Client: What is the target?

Consultant: It is a bacterial protein containing a response regulator receiver domain. The site spans two helices, the neighbouring strands and nearby loops.

Client: The target sequence is: MDRTPLILLAERDPYAADFTEHFLRTEGYEVNRVLSAEDALTSAAENPPDVVVVDLLISGANGQRLCSQLLERTRAAVIAISSLASAEAAYSVGAAAFLQKPIEPLELVTEVQKMLNPDAPYPEGKQP

The starting nanobody, numbered sequentially rather than by an antibody scheme, is: QVQLQESGGGLVQAGGSLRLSCAASGSIPPGHARTWYRQAPGKQREWVATMRPTGKANYASSVEGRFTLSRDNAKNTVYLQMNSLKPEDTAVYYCNLLYGGKTYWGQGTQVTVSS

Backbone model:
Amino acid sequence: MDRTPLILLAERDPYAADFTEHFLRTEGYEVNRVLSAEDALTSAAENPPDVVVVDLLISGANGQRLCSQLLERTRAAVIAISSLASAEAAYSVGAAAFLQKPIEPLELVTEVQKMLNPDAPYPEGKQP
Amino acid sequence: QVQLQESGGGLVQAGGSLRLSCAASGSIPPGHARTWYRQAPGKQREWVATMRPTGKANYASSVEGRFTLSRDNAKNTVYLQMNSLKPEDTAVYYCNLLYGGKTYWGQGTQVTVSS
Repeated sequence: MDRTPLILLAERDPYAADFTEHFLRTEGYEVNRVLSAEDALTSAAENPPDVVVVDLLISGANGQRLCSQLLERTRAAVIAISSLASAEAAYSVGAAAFLQKPIEPLELVTEVQKMLNPDAPYPEGKQP
Repeated sequence: QVQLQESGGGLVQAGGSLRLSCAASGSIPPGHARTWYRQAPGKQREWVATMRPTGKANYASSVEGRFTLSRDNAKNTVYLQMNSLKPEDTAVYYCNLLYGGKTYWGQGTQVTVSS
């Protein structure tokens, strides 16, 4: 890894955002965090992220639209999160993963790691 | 250039099983998200199941317990094992692949479950 991966965290609850940012930074990632869909789009344009974590409730009913816009405007993969059972909504707009709150920090970090490094390192992957 | 090929569809009686395959060609590493959708005539396309990059899966409630995702990274293929099939499962099944922020679609494979 030649540079620190950048994670964009779009989370409406500032306390949940603080908690999530802490775990992502502890794993060695840089984090830009925003509380609204508008700020997420501005931040992504100014500092293109490698992965985006989006709370689908960030702008009320508009979290799916934010995911679509981020996928169109960046090369980042999107992890959708929500307190609601919203897997269908997340996957209908192209999210790569959906995690229902409460989020286990290790589960979120592992999804980010696999999105950034999809190939399994040897020797675990006995590839043909 | 990424291409997806679904296979394994066919005609089966209710209660039967089928295994669908979604194979990716090209220079795409295996382990990106792979999602199955289905569309019955006259209905909107619906989400069925997703294989997440970690290898964990999410399933629609209508298929949970009956359908199982698996993958073979050496073949860059995701499988959908469909057990206890019902006539309501009749549809064209589509696979997509999320890579580099883009979604790639296969052509679909027909599954028909007779009562």

Consultant: All structures and binding effects here are computed, not measured.

Client: The first candidate is P53->A, in CDR2, where the proline rests against target K114 and M115. How does it fare?

Consultant: Predicted affinity increases, making it the current lead. Alanine keeps only the K114 contact, while binder L98 now reaches target A77. Removing the rigid ring may let the loop settle better.

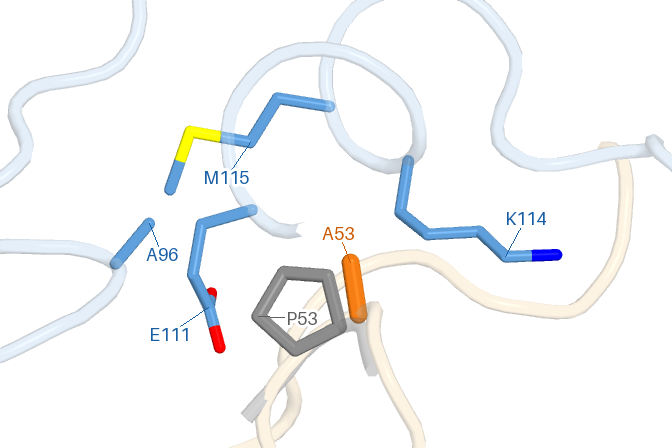
P53->A near target E111, K114 and M115, with the old side chain gray, the new one orange and target residues blue. Each close-up shows one of several predicted models, with close polar atoms joined by dashes; only those that persist from model to model count as bonds in the text.

Client: What about P29->S in CDR1? That proline lies against target D119.

Consultant: It is predicted to be severely damaging. Serine only grazes target P118 and D119, and binder L98 leaves target A77. In this pose, serine seemingly finds nothing to replace the proline's packing.

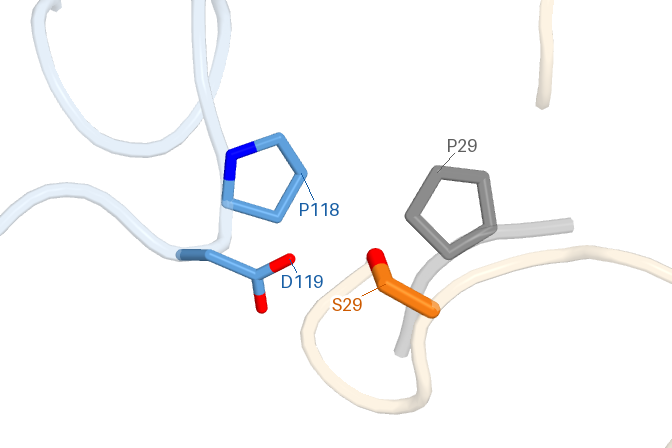
P29->S beside target P118 and D119.

Client: Binder G31, also in CDR1, just brushes target P118. What does G31->N do?

Consultant: Predicted affinity decreases sharply. No reliable binding pose emerges, so the contacts cannot tell us why.

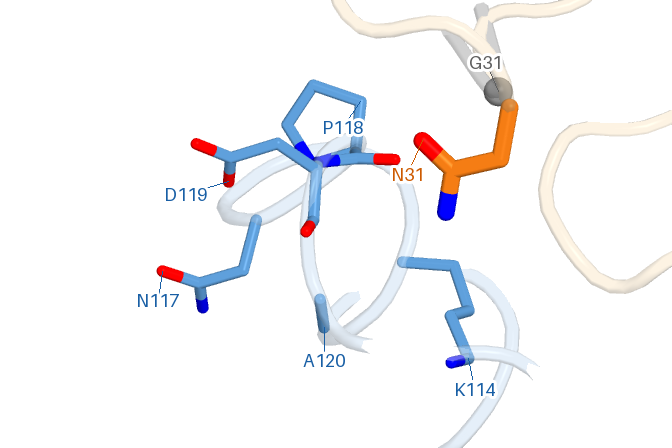
G31->N laid onto the earlier design's pose, near target P118 and D119.

Client: Next is R52->L in CDR2. The arginine packs against target A97 and E111, forms salt bridges with E107 and E111, and hydrogen-bonds to the F98 backbone.

Consultant: The mutation is predicted to be very damaging here. Leucine retains the packing but none of those polar bonds. Binder A53 and T54 gain backbone hydrogen bonds to target E111, apparently too little compensation in this design, especially as T54 loses its other E111 contacts.

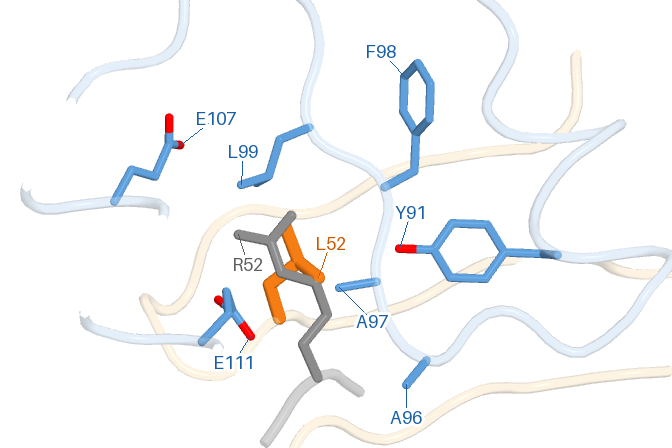
R52->L among target A97, F98, E107 and E111.

Client: And N58->H? This CDR2 asparagine sits against target Y91 and hydrogen-bonds to it.

Consultant: Predicted affinity decreases greatly. Histidine touches target A87 and Y91 without that bond, and the pose shifts. Binder S61 gains bonds to target E88, but binder T54 loses its side-chain bond to E111. The ring may displace the loop.

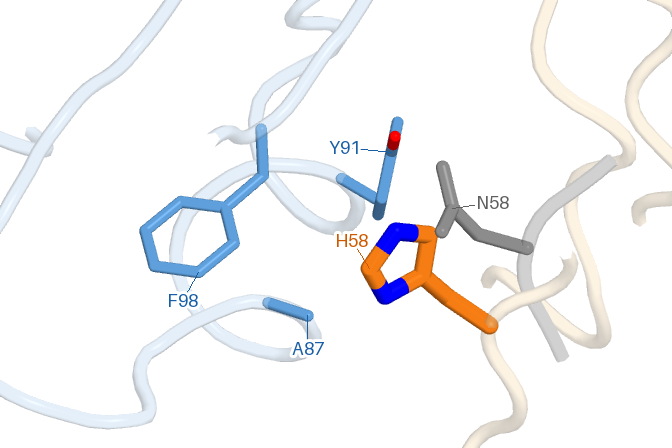
N58->H next to target A87 and Y91.

Client: How about G31->F, at the glycine that skims target P118?

Consultant: It is predicted to be damaging. Phenylalanine hardly reaches target K114 and Y122, so it probably adds bulk without useful burial.

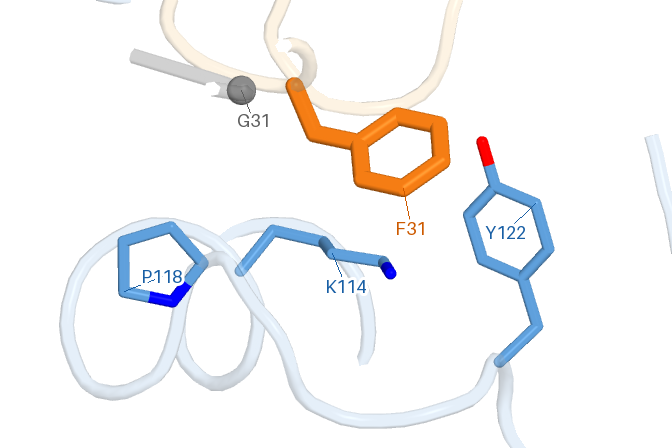
G31->F with target K114, P118 and Y122.

Client: In CDR3, binder L98 leans on target A77. What happens with L98->N?

Consultant: This is predicted to be advantageous, and the current lead now carries it alongside P53->A. Asparagine hydrogen-bonds to the backbone of target G94, suggesting that a small amide suits this exposed loop backbone better than a purely hydrophobic group.

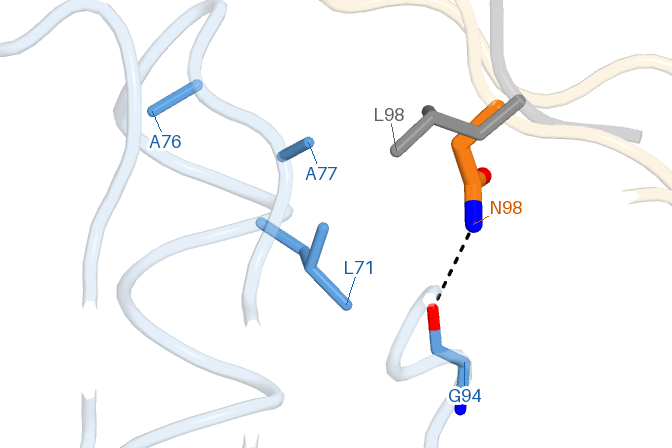
L98->N near target A77 and G94.

Client: What of T50->W, where the CDR2 threonine contacts target Y91?

Consultant: Predicted affinity decreases steeply, and the model finds no convincing pose. There may be no room for a large indole against that tyrosine.

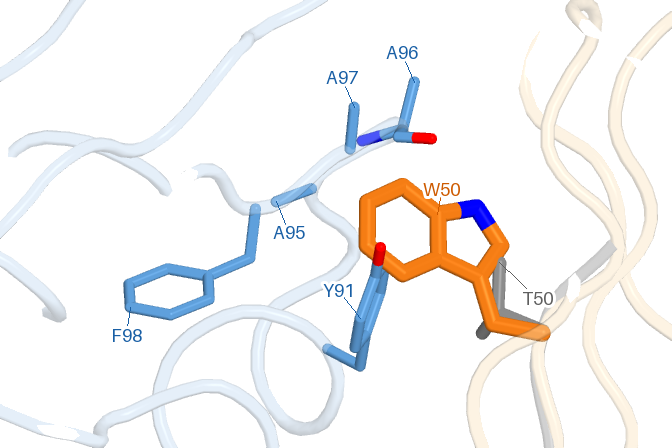
T50->W laid onto the earlier design's pose, near target Y91, A96 and A97.

Client: Suppose G31->N is made on the current lead, where the glycine now grazes target D119.

Consultant: This time it is predicted to be tolerated, with no real gain, so it is not kept. Asparagine packs against target P118 and D119 and bonds to the D119 backbone. New contacts need not pay off, and a mutation's effect can depend on the surrounding design.

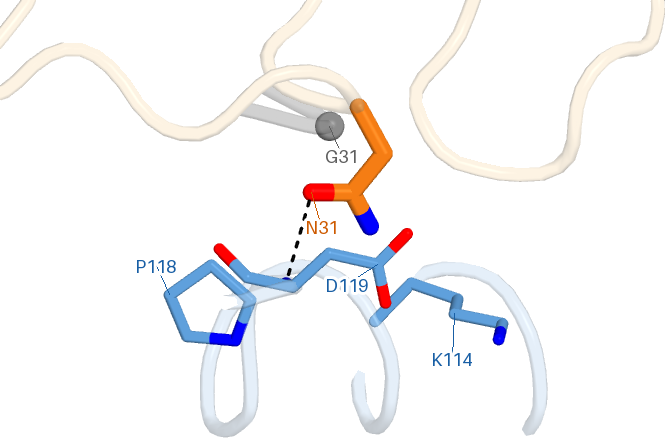
G31->N beside target K114, P118 and D119.

Client: The next candidate combines P29->S and R52->L. Binder P29 now has no stable target contact, while R52 still has its packing, its salt bridges to target E107 and E111, and its bond to the F98 backbone.

Consultant: Predicted affinity increases, and both mutations join the current lead. The pose shifts: binder S29, the P30 backbone and H32 all hydrogen-bond to target K114. Binder L52 packs against target A97 and E111, while binder T54 loses its side-chain bond to E111 and A33 leaves target A96.

Client: Yet each was predicted to be damaging alone?

Consultant: Yes, before L98->N was present. The new grip on target K114 may offset the lost salt bridges, but neither mutation can take the credit separately.

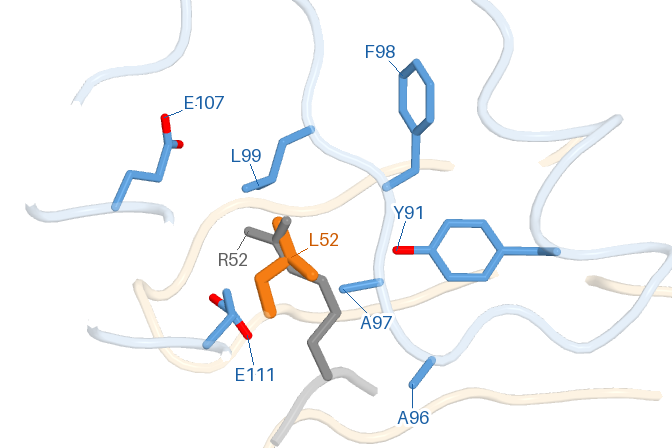
R52->L, one mutation of the pair, with target A97, F98, E107 and E111.

Client: Binder T35, in CDR1, makes only glancing contact with target Y91. What about T35->Y?

Consultant: It is predicted to be highly damaging. Tyrosine packs against target Y91 and A96 and bonds to the A96 backbone, but the binder moves. Binder H32 trades its bond to the target K114 backbone for one to P118, and binder N98 leaves target A77 and A96. The ring probably wedges the binder out of a better arrangement.

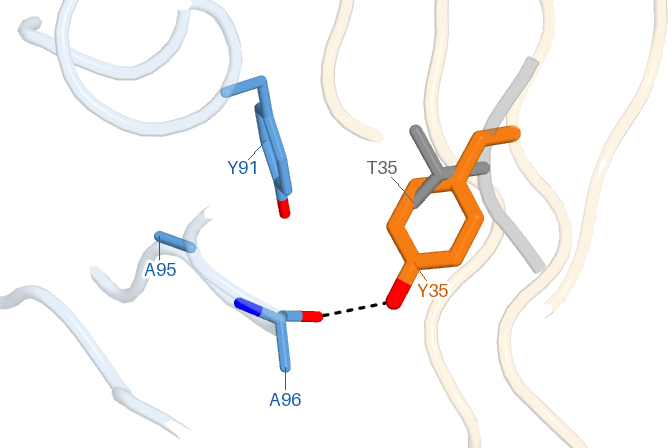
T35->Y near target Y91, A95 and A96.

Client: And A53->H? The alanine touches target K114, and its backbone bonds to E111.

Consultant: Predicted affinity decreases substantially. Histidine keeps both and adds packing and a hydrogen bond to target E111. However, binder P30 and T54 lose their backbone bonds to target K114 and E111, respectively. Its size likely disturbs its neighbours.

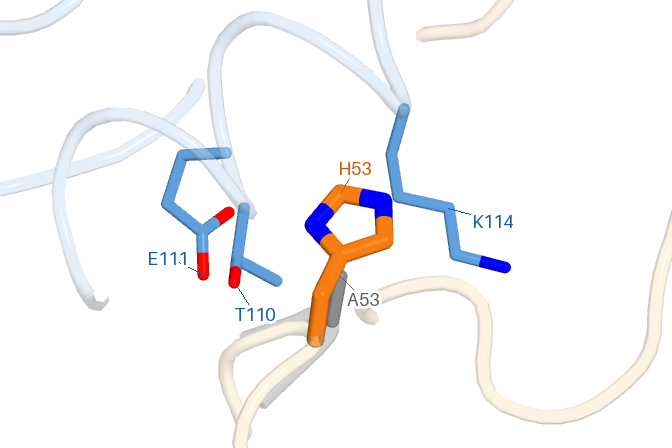
A53->H against target T110, E111 and K114.

Client: What does Y99->M do in CDR3, where the tyrosine lies on target P118?

Consultant: It is predicted to be tolerated, leaving matters about level, and the current lead keeps tyrosine. Methionine contacts target N117 and P118, so an aromatic ring seems unnecessary here.

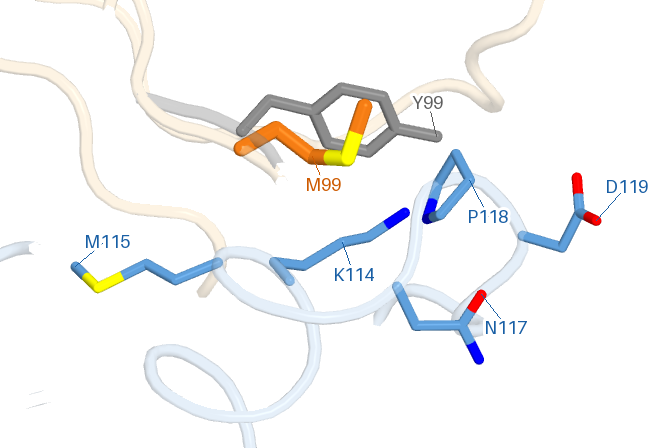
Y99->M near target N117 and P118.

Client: How does T50->M fare, replacing the threonine against target Y91?

Consultant: It is predicted to be severely damaging, with no dependable pose. Since a flexible chain fares as poorly as tryptophan, space is probably tight.

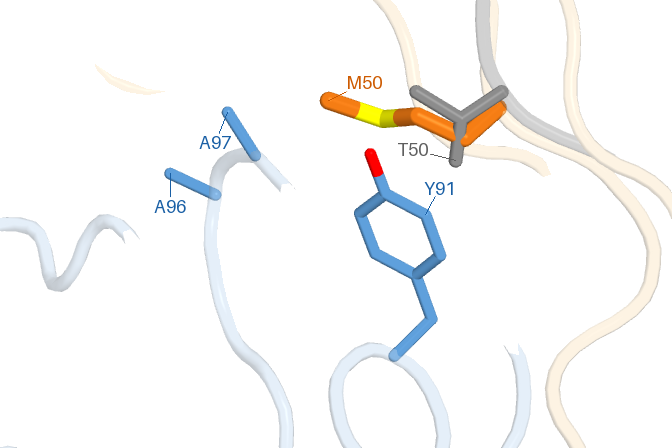
T50->M laid onto the earlier design's pose, near target Y91, A96 and A97.

Client: What about L52->F with N98->R? Binder L52 contacts target A97 and E111, and binder N98 now rests on target A77 and A96.

Consultant: Predicted affinity decreases drastically, and no pose can be trusted. Both side chains grow, so crowding is plausible, but either or both could be responsible.

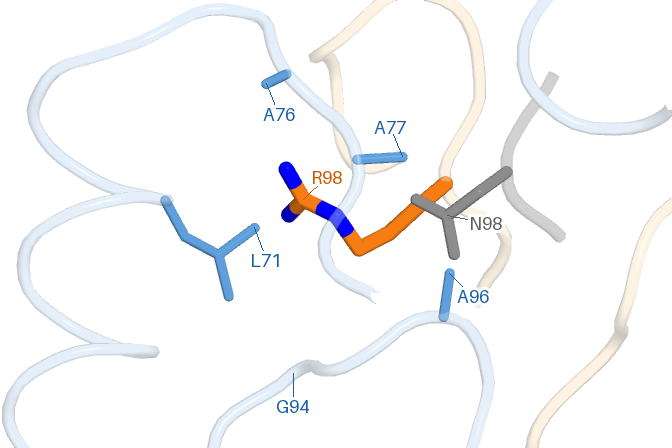
N98->R, one mutation of the pair, laid onto the earlier design's pose near target A77, G94 and A96.

Client: And H32->W in CDR1? The histidine lies along target K114 and bonds to its backbone.

Consultant: That is predicted to be very damaging. Tryptophan spreads over target K114, M115, N117 and P118 without the hydrogen bond. Binder G100 also loses its backbone bond to target M115, and binder N98 leaves A77. Broader packing apparently cannot replace these precise contacts.

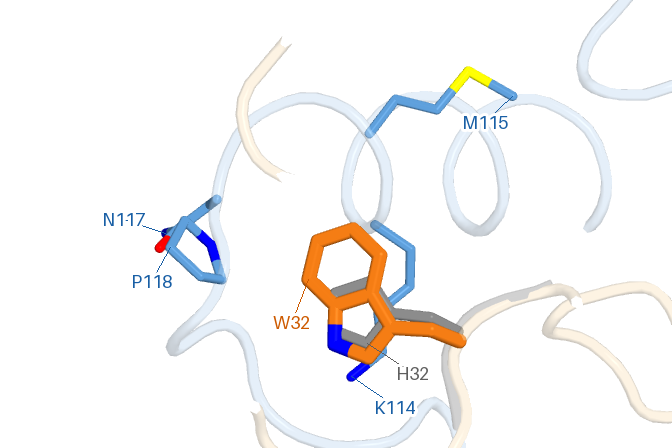
H32->W among target K114, M115, N117 and P118.

Client: Which design is best overall?

Consultant: The one with P29->S, R52->L, P53->A and L98->N. Its predicted affinity is far above the start's, and its interface is modelled with confidence.

Its sequence is: QVQLQESGGGLVQAGGSLRLSCAASGSISPGHARTWYRQAPGKQREWVATMLATGKANYASSVEGRFTLSRDNAKNTVYLQMNSLKPEDTAVYYCNLNYGGKTYWGQGTQVTVSS

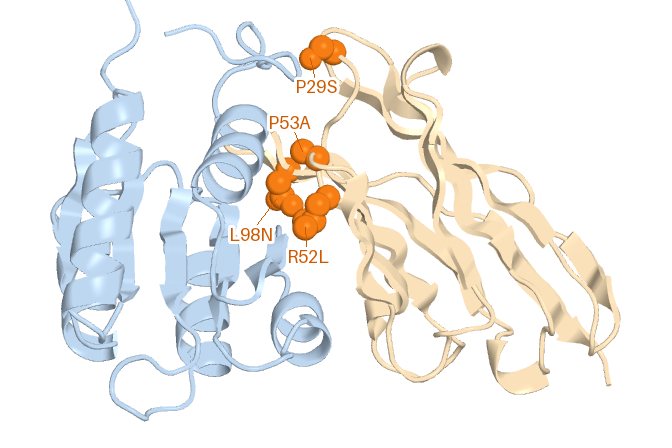
The final complex, with the target pale blue, the binder pale orange and side chains that differ from the start as orange spheres.

Client: So what does this target want from a binder?

Consultant: The predictions favor modest side chains and well-placed hydrogen bonds. Target K114 is held by binder S29, P30 and H32, and target E111 by the backbones of a small A53 and T54. Binder L52 covers target A97 and E111, though leucine is favored only alongside S29 and N98. Binder K56 forms a salt bridge with target E107.

Around target Y91, the models keep a compact binder T50, with W47 packing and Y37 bonding to the target backbone. Binder N58 and S61 meet target A87 and E88. In CDR3, they favor a small amide at 98 against target A77 and A96, accept tyrosine or methionine at 99 over target P118, and retain the G100 backbone bond to target M115.

They disfavor larger side chains at binder positions 32, 35, 50, 53 and 58, and phenylalanine at 31, particularly where a new contact costs existing hydrogen bonds.